Fitting a minibinder to the tail end of Ribonuclease 3

A tryptophan ends the target chain, its broad indole ring sitting at the tip of a short hydrophobic tail. Around it lie helices bearing leucines, alanines and several charged side chains. This site belongs to bacterial Ribonuclease 3, an enzyme that cuts double-stranded RNA.

The target sequence: MLGPRLGHTFRDPVLLQEALTHRSFTNENPGAPDNERLALLGDAVLGLVVAERLLAAAPEEPVGVLTPRRAALVSGENLARWAAALELGGHLRLGRGEEQMGGREKESVLATALEAIVGVIYLEAGLGAARGAVALLAVW

The binder is a helical protein of 88 residues that faces the site with its first and third helices. Its starting sequence: SEAEKRRRRVAKQLELGYGNAEEIAAEAGGDPEAEDLLEEFLELIEALLEEIEGEEDSEEVKRLFSEYFKKMVKVKWKIKDVVNRVNQ

This is the structural model for those sequences.
């Protein structure tokens, strides 16, 4: 289950399913919302949480050093590692073509889904819960 | 050298990760199982840094980082499980 690994009990199964729904599924199933809007929110939350951590942990580093560090930490490559540790790929709804192309292991697909999950945690339980989830996944 | 610069960047990133794991373990109030797991976490960091020492292939470093990342996250989840058990 995703919840215990994130320190969060998901409350709205419809919202969780939306976060797990890739656009390729929606293209084949009109009316099913994809995760892109939730990922937009989650991206902003991750940026904030990572920035908070960097400011606290590296108080003497100038912004010219911190900006690329933050970018690396929230990169699709890094977020896909977080998603892989969660085995998030197995929870996704994908269209048939995306499935056949290995979408469950694809960096962009995994990163977007992880962002959407963080968005759901934020909507359900706020920034503190999102910060806690990041703390359990990030090796930084 | 590029290999040395890359290793230093990885080491700096892993320092943040260790600090985070250390903070979680501290919630167990000195529990010996949590301390043993934190040591295991540090050993994984040290093993990764040793494996990438002198490695010139950036794709191999990425592969090794991803492999060790999975192990480190699992240890951190075990630390959290200890914290939850101790604080019940």

Every structure and outcome here is computed, so better and worse describe predictions and not measured affinities. Each trial makes one or two mutations in the working design, the best version so far, and is judged against it.

The first trial puts proline in place of the binder's Gly19 and isoleucine in place of Phe65. Carrying both, the modelled complex appears less stable than the starting one, and the pair is dropped. Position 19, in the first helix, only grazes the target's Arg53 either way. Isoleucine, in the third helix, still rests against the target's Arg81, but the neighbouring binder Ser66 loses its hydrogen bond to that arginine. Proline may strain the helix, or isoleucine may be a poor substitute for a flat ring; this trial cannot separate the two.

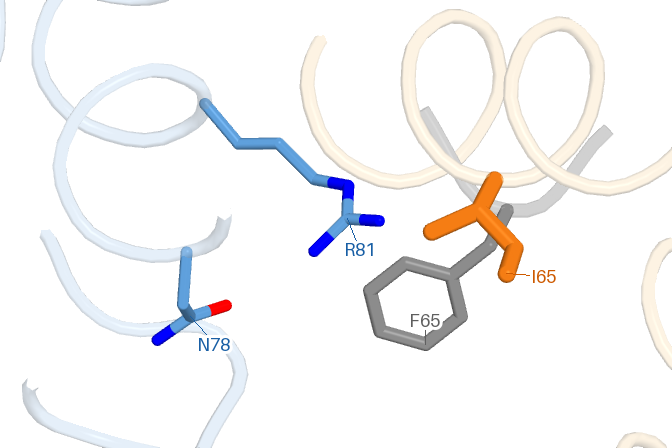
Isoleucine in place of Phe65 near the target's Asn78 and Arg81, with the old side chain gray, the new one orange and target residues blue. In every panel, a dashed line is a polar contact in that particular model; the text counts only contacts that most of the models share.

Next comes methionine in place of Lys76, in the binder's third helix. On this prediction, binding would be stronger. Lysine hydrogen-bonds to the backbone of the target's Ala135 and Ala138 and leans on Leu136, while methionine keeps only the leucine contact. An uncharged chain plausibly suits this greasy spot better. Elsewhere, the binder's Arg6 gains a salt bridge to the target's Glu77, and its Gln13 a hydrogen bond to the target's Asn78. Met76 joins the working design.

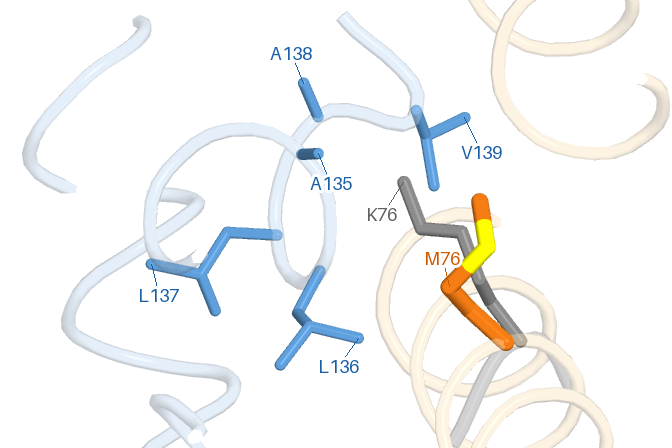
Methionine in place of Lys76, beside target residues Ala135 to Val139.

Serine in place of Asn20, in the first helix, probably makes a worse binder, according to the model. In the working design, this asparagine now hydrogen-bonds to the backbone of the target's Ala135 and Ala138. Serine touches Ala135 but bonds to the target's Arg53 instead, perhaps because it is too short to span the tail as the amide does.

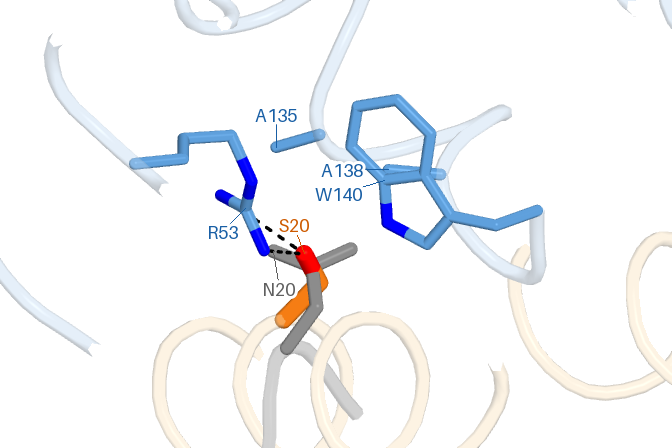
Serine in place of Asn20, with the target's Arg53, Ala135, Ala138 and Trp140.

When aspartate is introduced in place of the same Asn20, predicted binding is weakened. Aspartate forms a salt bridge with the target's Arg53 and a hydrogen bond to its Trp140, but the bonds to the tail's backbone go, as does one between the binder's Gly17 and the target's Val139. Aspartate matches asparagine in size yet cannot donate hydrogen bonds. Both substitutions suggest that holding the tail's backbone is worth more than reaching Arg53, and Asn20 stays.

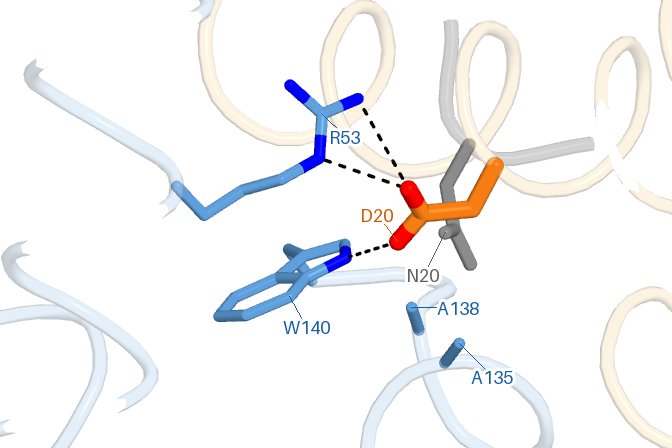
Aspartate in place of Asn20, with the target's Arg53, Ala135, Ala138 and Trp140.

Tyrosine in place of Leu16 and glutamate in place of Met76 give what is likely a far poorer binder, with no reliable predicted placement on the target. Before the change, the binder's Leu16 lies against the target's Trp140, and Met76 against the target's Leu136. A bulky ring could crowd the first spot and a charge could be unwelcome at the second, but either might be responsible. Neither is kept.

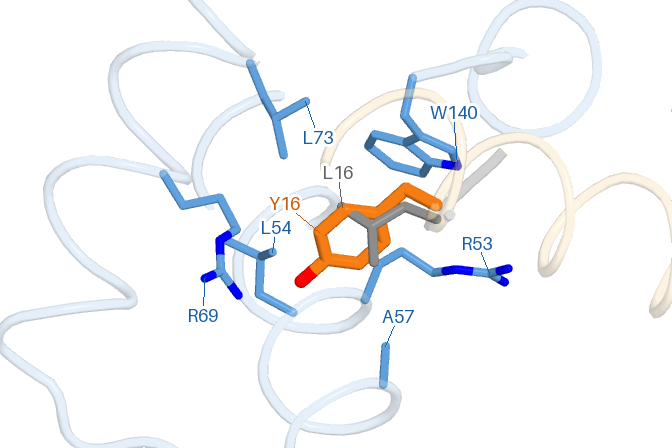
Tyrosine in place of Leu16, laid onto the earlier design's pose among target residues including Arg53, Leu54, Leu73 and Trp140.

With arginine in place of Lys62, in the third helix, the modelled complex appears about as stable as before. Lysine lies along the target's Glu77 and forms a salt bridge with its Glu107. Arginine bridges to both glutamates, but also brings its charge near the target's positive Arg81, which may cancel the gain. The working design keeps lysine.

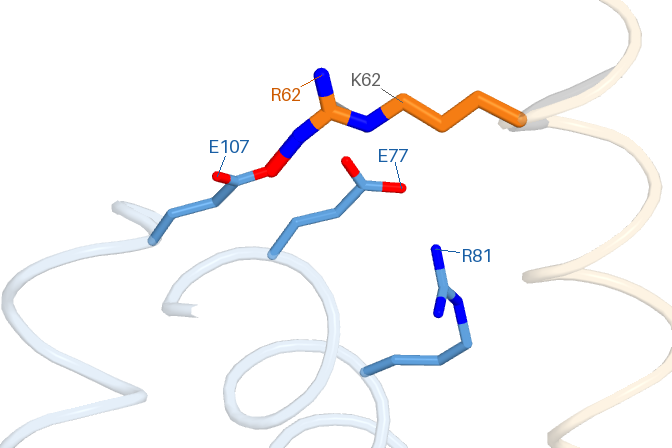
Arginine in place of Lys62, with the target's Glu77, Arg81 and Glu107.

On the next prediction, valine in place of Phe65 would make binding weaker. The phenylalanine ring lies against the target's Arg81, which valine scarcely reaches, and the binder's Arg6 and Gln13 lose their links to the target's Glu77 and Asn78. This mutation comes alone, so it makes a cleaner case than the isoleucine did that Arg81 prefers a broad surface to rest on. Phe65 remains.

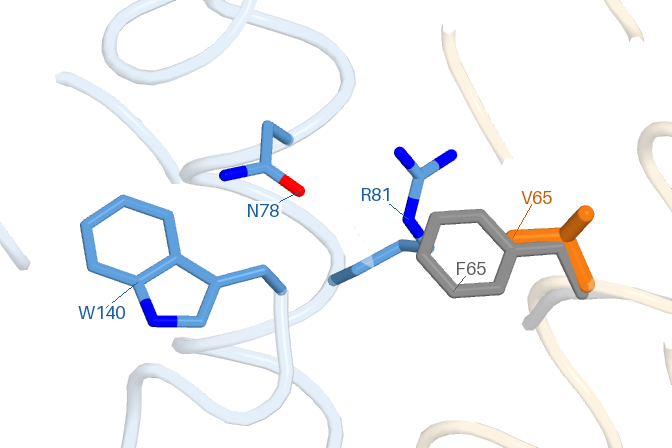
Valine in place of Phe65, with the target's Asn78, Arg81 and Trp140.

Tyrosine in place of Lys62 is predicted to give a much worse binder and is set aside. The ring still touches the target's Glu77, but the salt bridge to its Glu107 is gone. Since lysine and arginine fare alike here, positive charge seems to be what this acidic patch rewards.

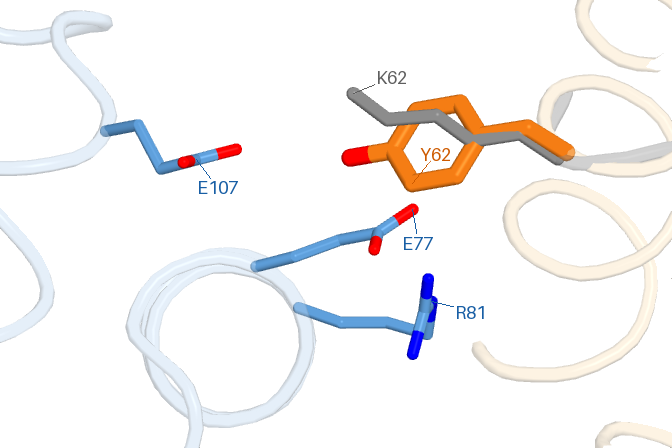
Tyrosine in place of Lys62, with the target's Glu77, Arg81 and Glu107.

When alanine replaces the binder's Gln13 and glutamate replaces its Val73, predicted binding is greatly weakened, and the model finds no convincing pose. Glutamine touches the target's Leu73 and Trp140 and hydrogen-bonds to Asn78 and the Trp140 backbone, a reach alanine lacks. The binder's valine sits against the target's Ala85, which offers a charge no partner. Either change could explain the result, and both are discarded.

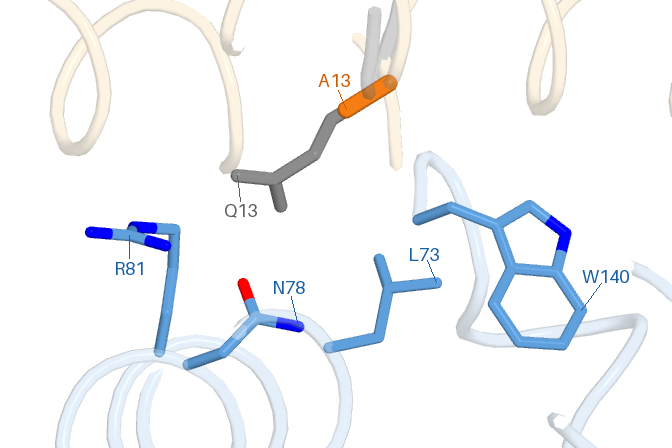
Alanine in place of Gln13, laid onto the earlier design's pose beside the target's Leu73, Asn78, Arg81 and Trp140.

Asparagine in place of Ile24, in the first helix, likely makes a far poorer binder, again without a dependable computed pose. Isoleucine rests on the target's Ala135, a modest contact for so large an effect. It may also help hold the binder's own helices together, a job ill suited to a polar amide, though the contacts do not show this. Ile24 stays.

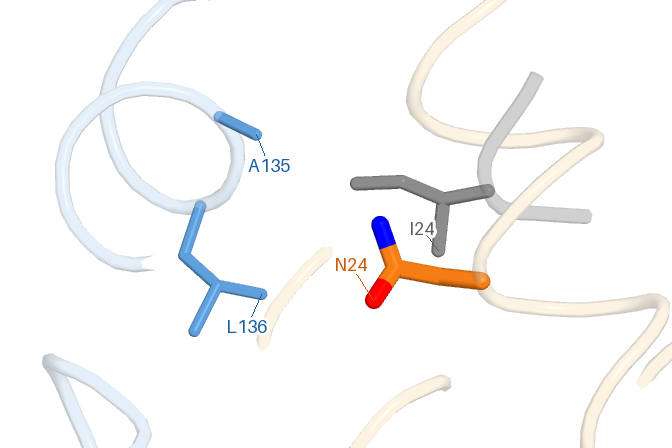
Asparagine in place of Ile24, near the target's Ala135 and Leu136.

Carrying alanine in place of Leu16 and glutamate in place of Phe69, the modelled complex appears far less stable, and the binder's position becomes uncertain. Phe69, in the third helix, nestles among the target's Arg81, Trp82, Ala85 and Val139. Glutamate would put a charge in that largely nonpolar pocket, while alanine would leave less to cover the target's Trp140. The blame cannot be divided, and neither mutation goes forward.

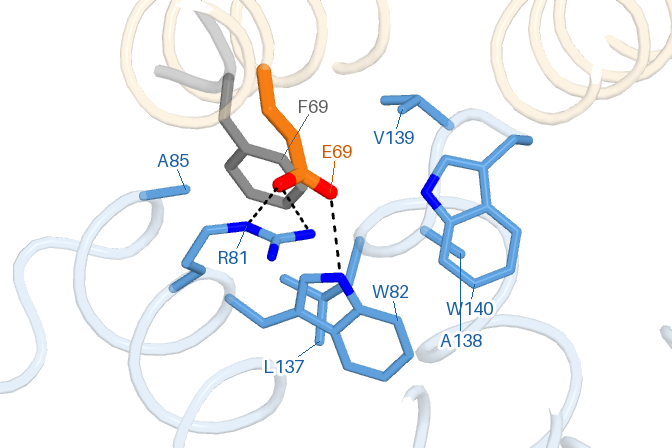
Glutamate in place of Phe69, among target residues including Arg81, Trp82, Ala85 and Val139.

The following trial puts phenylalanine in place of both Lys12 and Ile24 in the first helix. On this prediction, the pair would make binding stronger. Lys12 holds its positive charge close to the target's Arg69; the ring removes that repulsion, keeps the contact and also reaches the target's Leu54. Phe24 extends from the target's Ala135 onto Leu136, although the binder's Met76 slips off that leucine. Both rings add nonpolar contact, so both may contribute, and they enter the working design together.

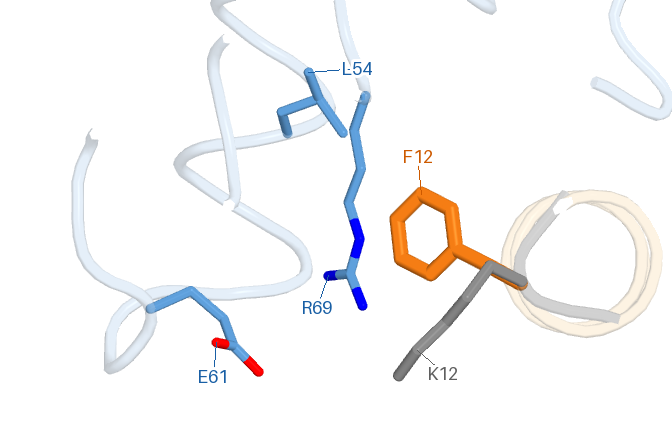
Phenylalanine in place of Lys12, with the target's Leu54, Glu61 and Arg69.

Valine in place of Leu16, together with tyrosine in place of Phe65, is expected to make a much worse binder. Valine still touches the target's Trp140 but loses the hydrogen bond that Leu16's backbone makes to the target's Arg53. Tyrosine stays on the target's Arg81 and adds hydrogen bonds to the backbone of Val139 and Trp140, while the binder's Asn20 loses its bond to the target's Ala135. The new bonds may come at the cost of the wider fit around the tail, though neither mutation is tested alone. The working design is unchanged.

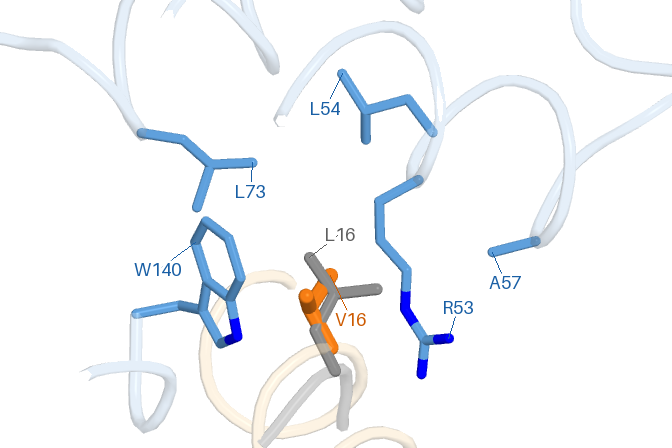
Valine in place of Leu16, with target residues including Arg53, Leu54, Leu73 and Trp140.

When threonine is introduced in place of the binder's Phe12, predicted binding is weakened. Threonine keeps contact with the target's Arg69 but falls short of Leu54. Both side chains are uncharged, so the ring's reach appears to matter in its own right, beyond any relief from repulsion. Phe12 is retained.

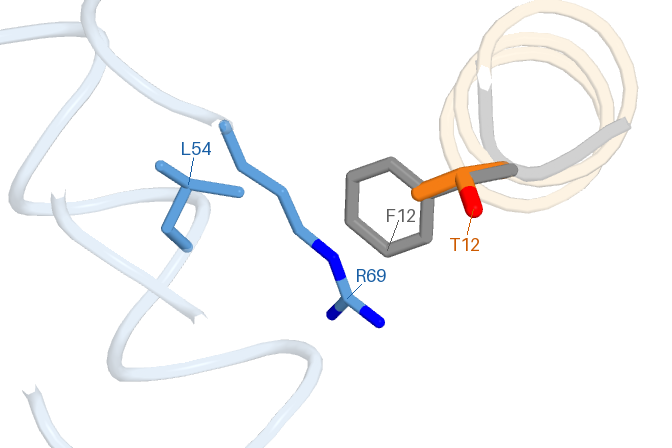
Threonine in place of Phe12, with the target's Leu54 and Arg69.

Tyrosine in place of Phe69 and isoleucine in place of Met76 yield what the model rates as likely a better binder. Tyrosine keeps the ring's contacts with the target's Arg81, Trp82, Ala85 and Val139, and its hydroxyl can account for a new hydrogen bond to the backbone of the target's Leu137. Isoleucine settles against the target's Leu136, which methionine by now only brushes. Either could supply the gain, and both are carried forward.

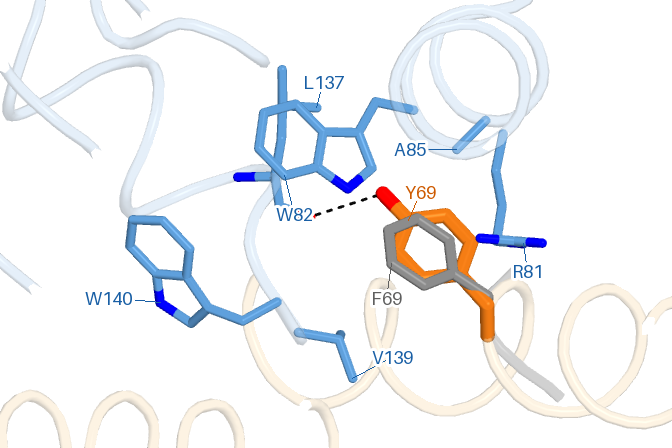
Tyrosine in place of Phe69, with target residues including Arg81, Trp82, Ala85, Leu137 and Val139.

With lysine in place of Leu14, in the first helix, the modelled complex appears far less stable, and the mutation is dropped. Leucine makes only glancing contact with the target's Val139, and lysine has no lasting contact with the target. Yet the binder shifts, and its Arg6 and Arg9 lose contacts with the target's Glu77 and Ala72 respectively. The leucine's own contact hardly explains this; it may instead help position the helix.

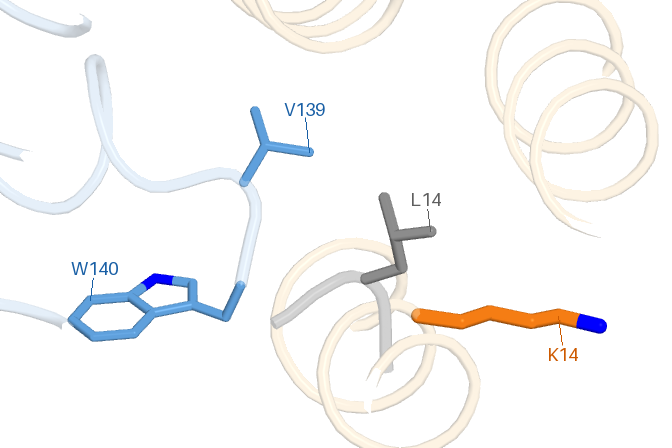
Lysine in place of Leu14, near the target's Val139 and Trp140.

The best design overall carries Phe12, Phe24, Tyr69 and Ile76. It is predicted to bind far better than the starting design, with a confidently modelled interface.

Its sequence: SEAEKRRRRVAFQLELGYGNAEEFAAEAGGDPEAEDLLEEFLELIEALLEEIEGEEDSEEVKRLFSEYYKKMVKVIWKIKDVVNRVNQ

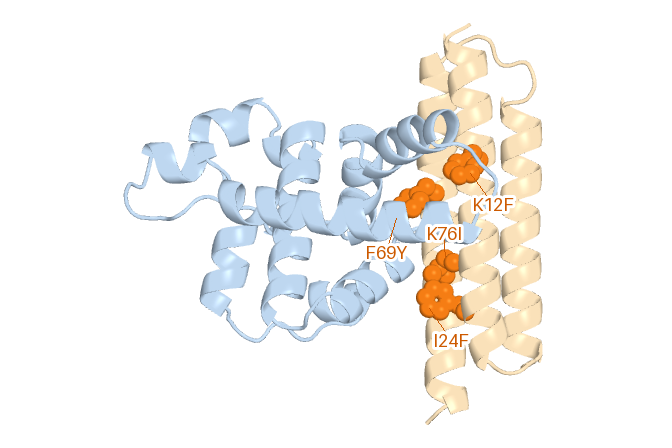
The final complex, with the target pale blue, the binder pale orange and the side chains that differ from the start shown as orange spheres.

The predictions favor a binder that covers the target's tail with nonpolar side chains and hydrogen-bonds to its backbone. That means hydrophobic residues at binder positions 24 and 76 against the target's Ala135 and Leu136, asparagine at 20, and an aromatic ring at 69 in the pocket by the target's Trp82, with tyrosine able to bond to the backbone there. The binder's Leu16 and Gln13 beside the terminal tryptophan look worth keeping, although they are only ever changed alongside other residues. Beyond the tail, the models prefer phenylalanine at 12 for the target's Leu54 and Arg69, phenylalanine at 65 for its Arg81, and lysine or arginine at 62 for its glutamates.

The same predictions argue against shrinking the rings at binder positions 12 and 65, removing the charge at 62, or putting polar side chains at 14 and 24. Acidic residues at 69, 73 and 76 are suspect too, though each appears only in a pair. Above all, they favor keeping the hold on the target's tail over trading it for a new salt bridge or hydrogen bond nearby.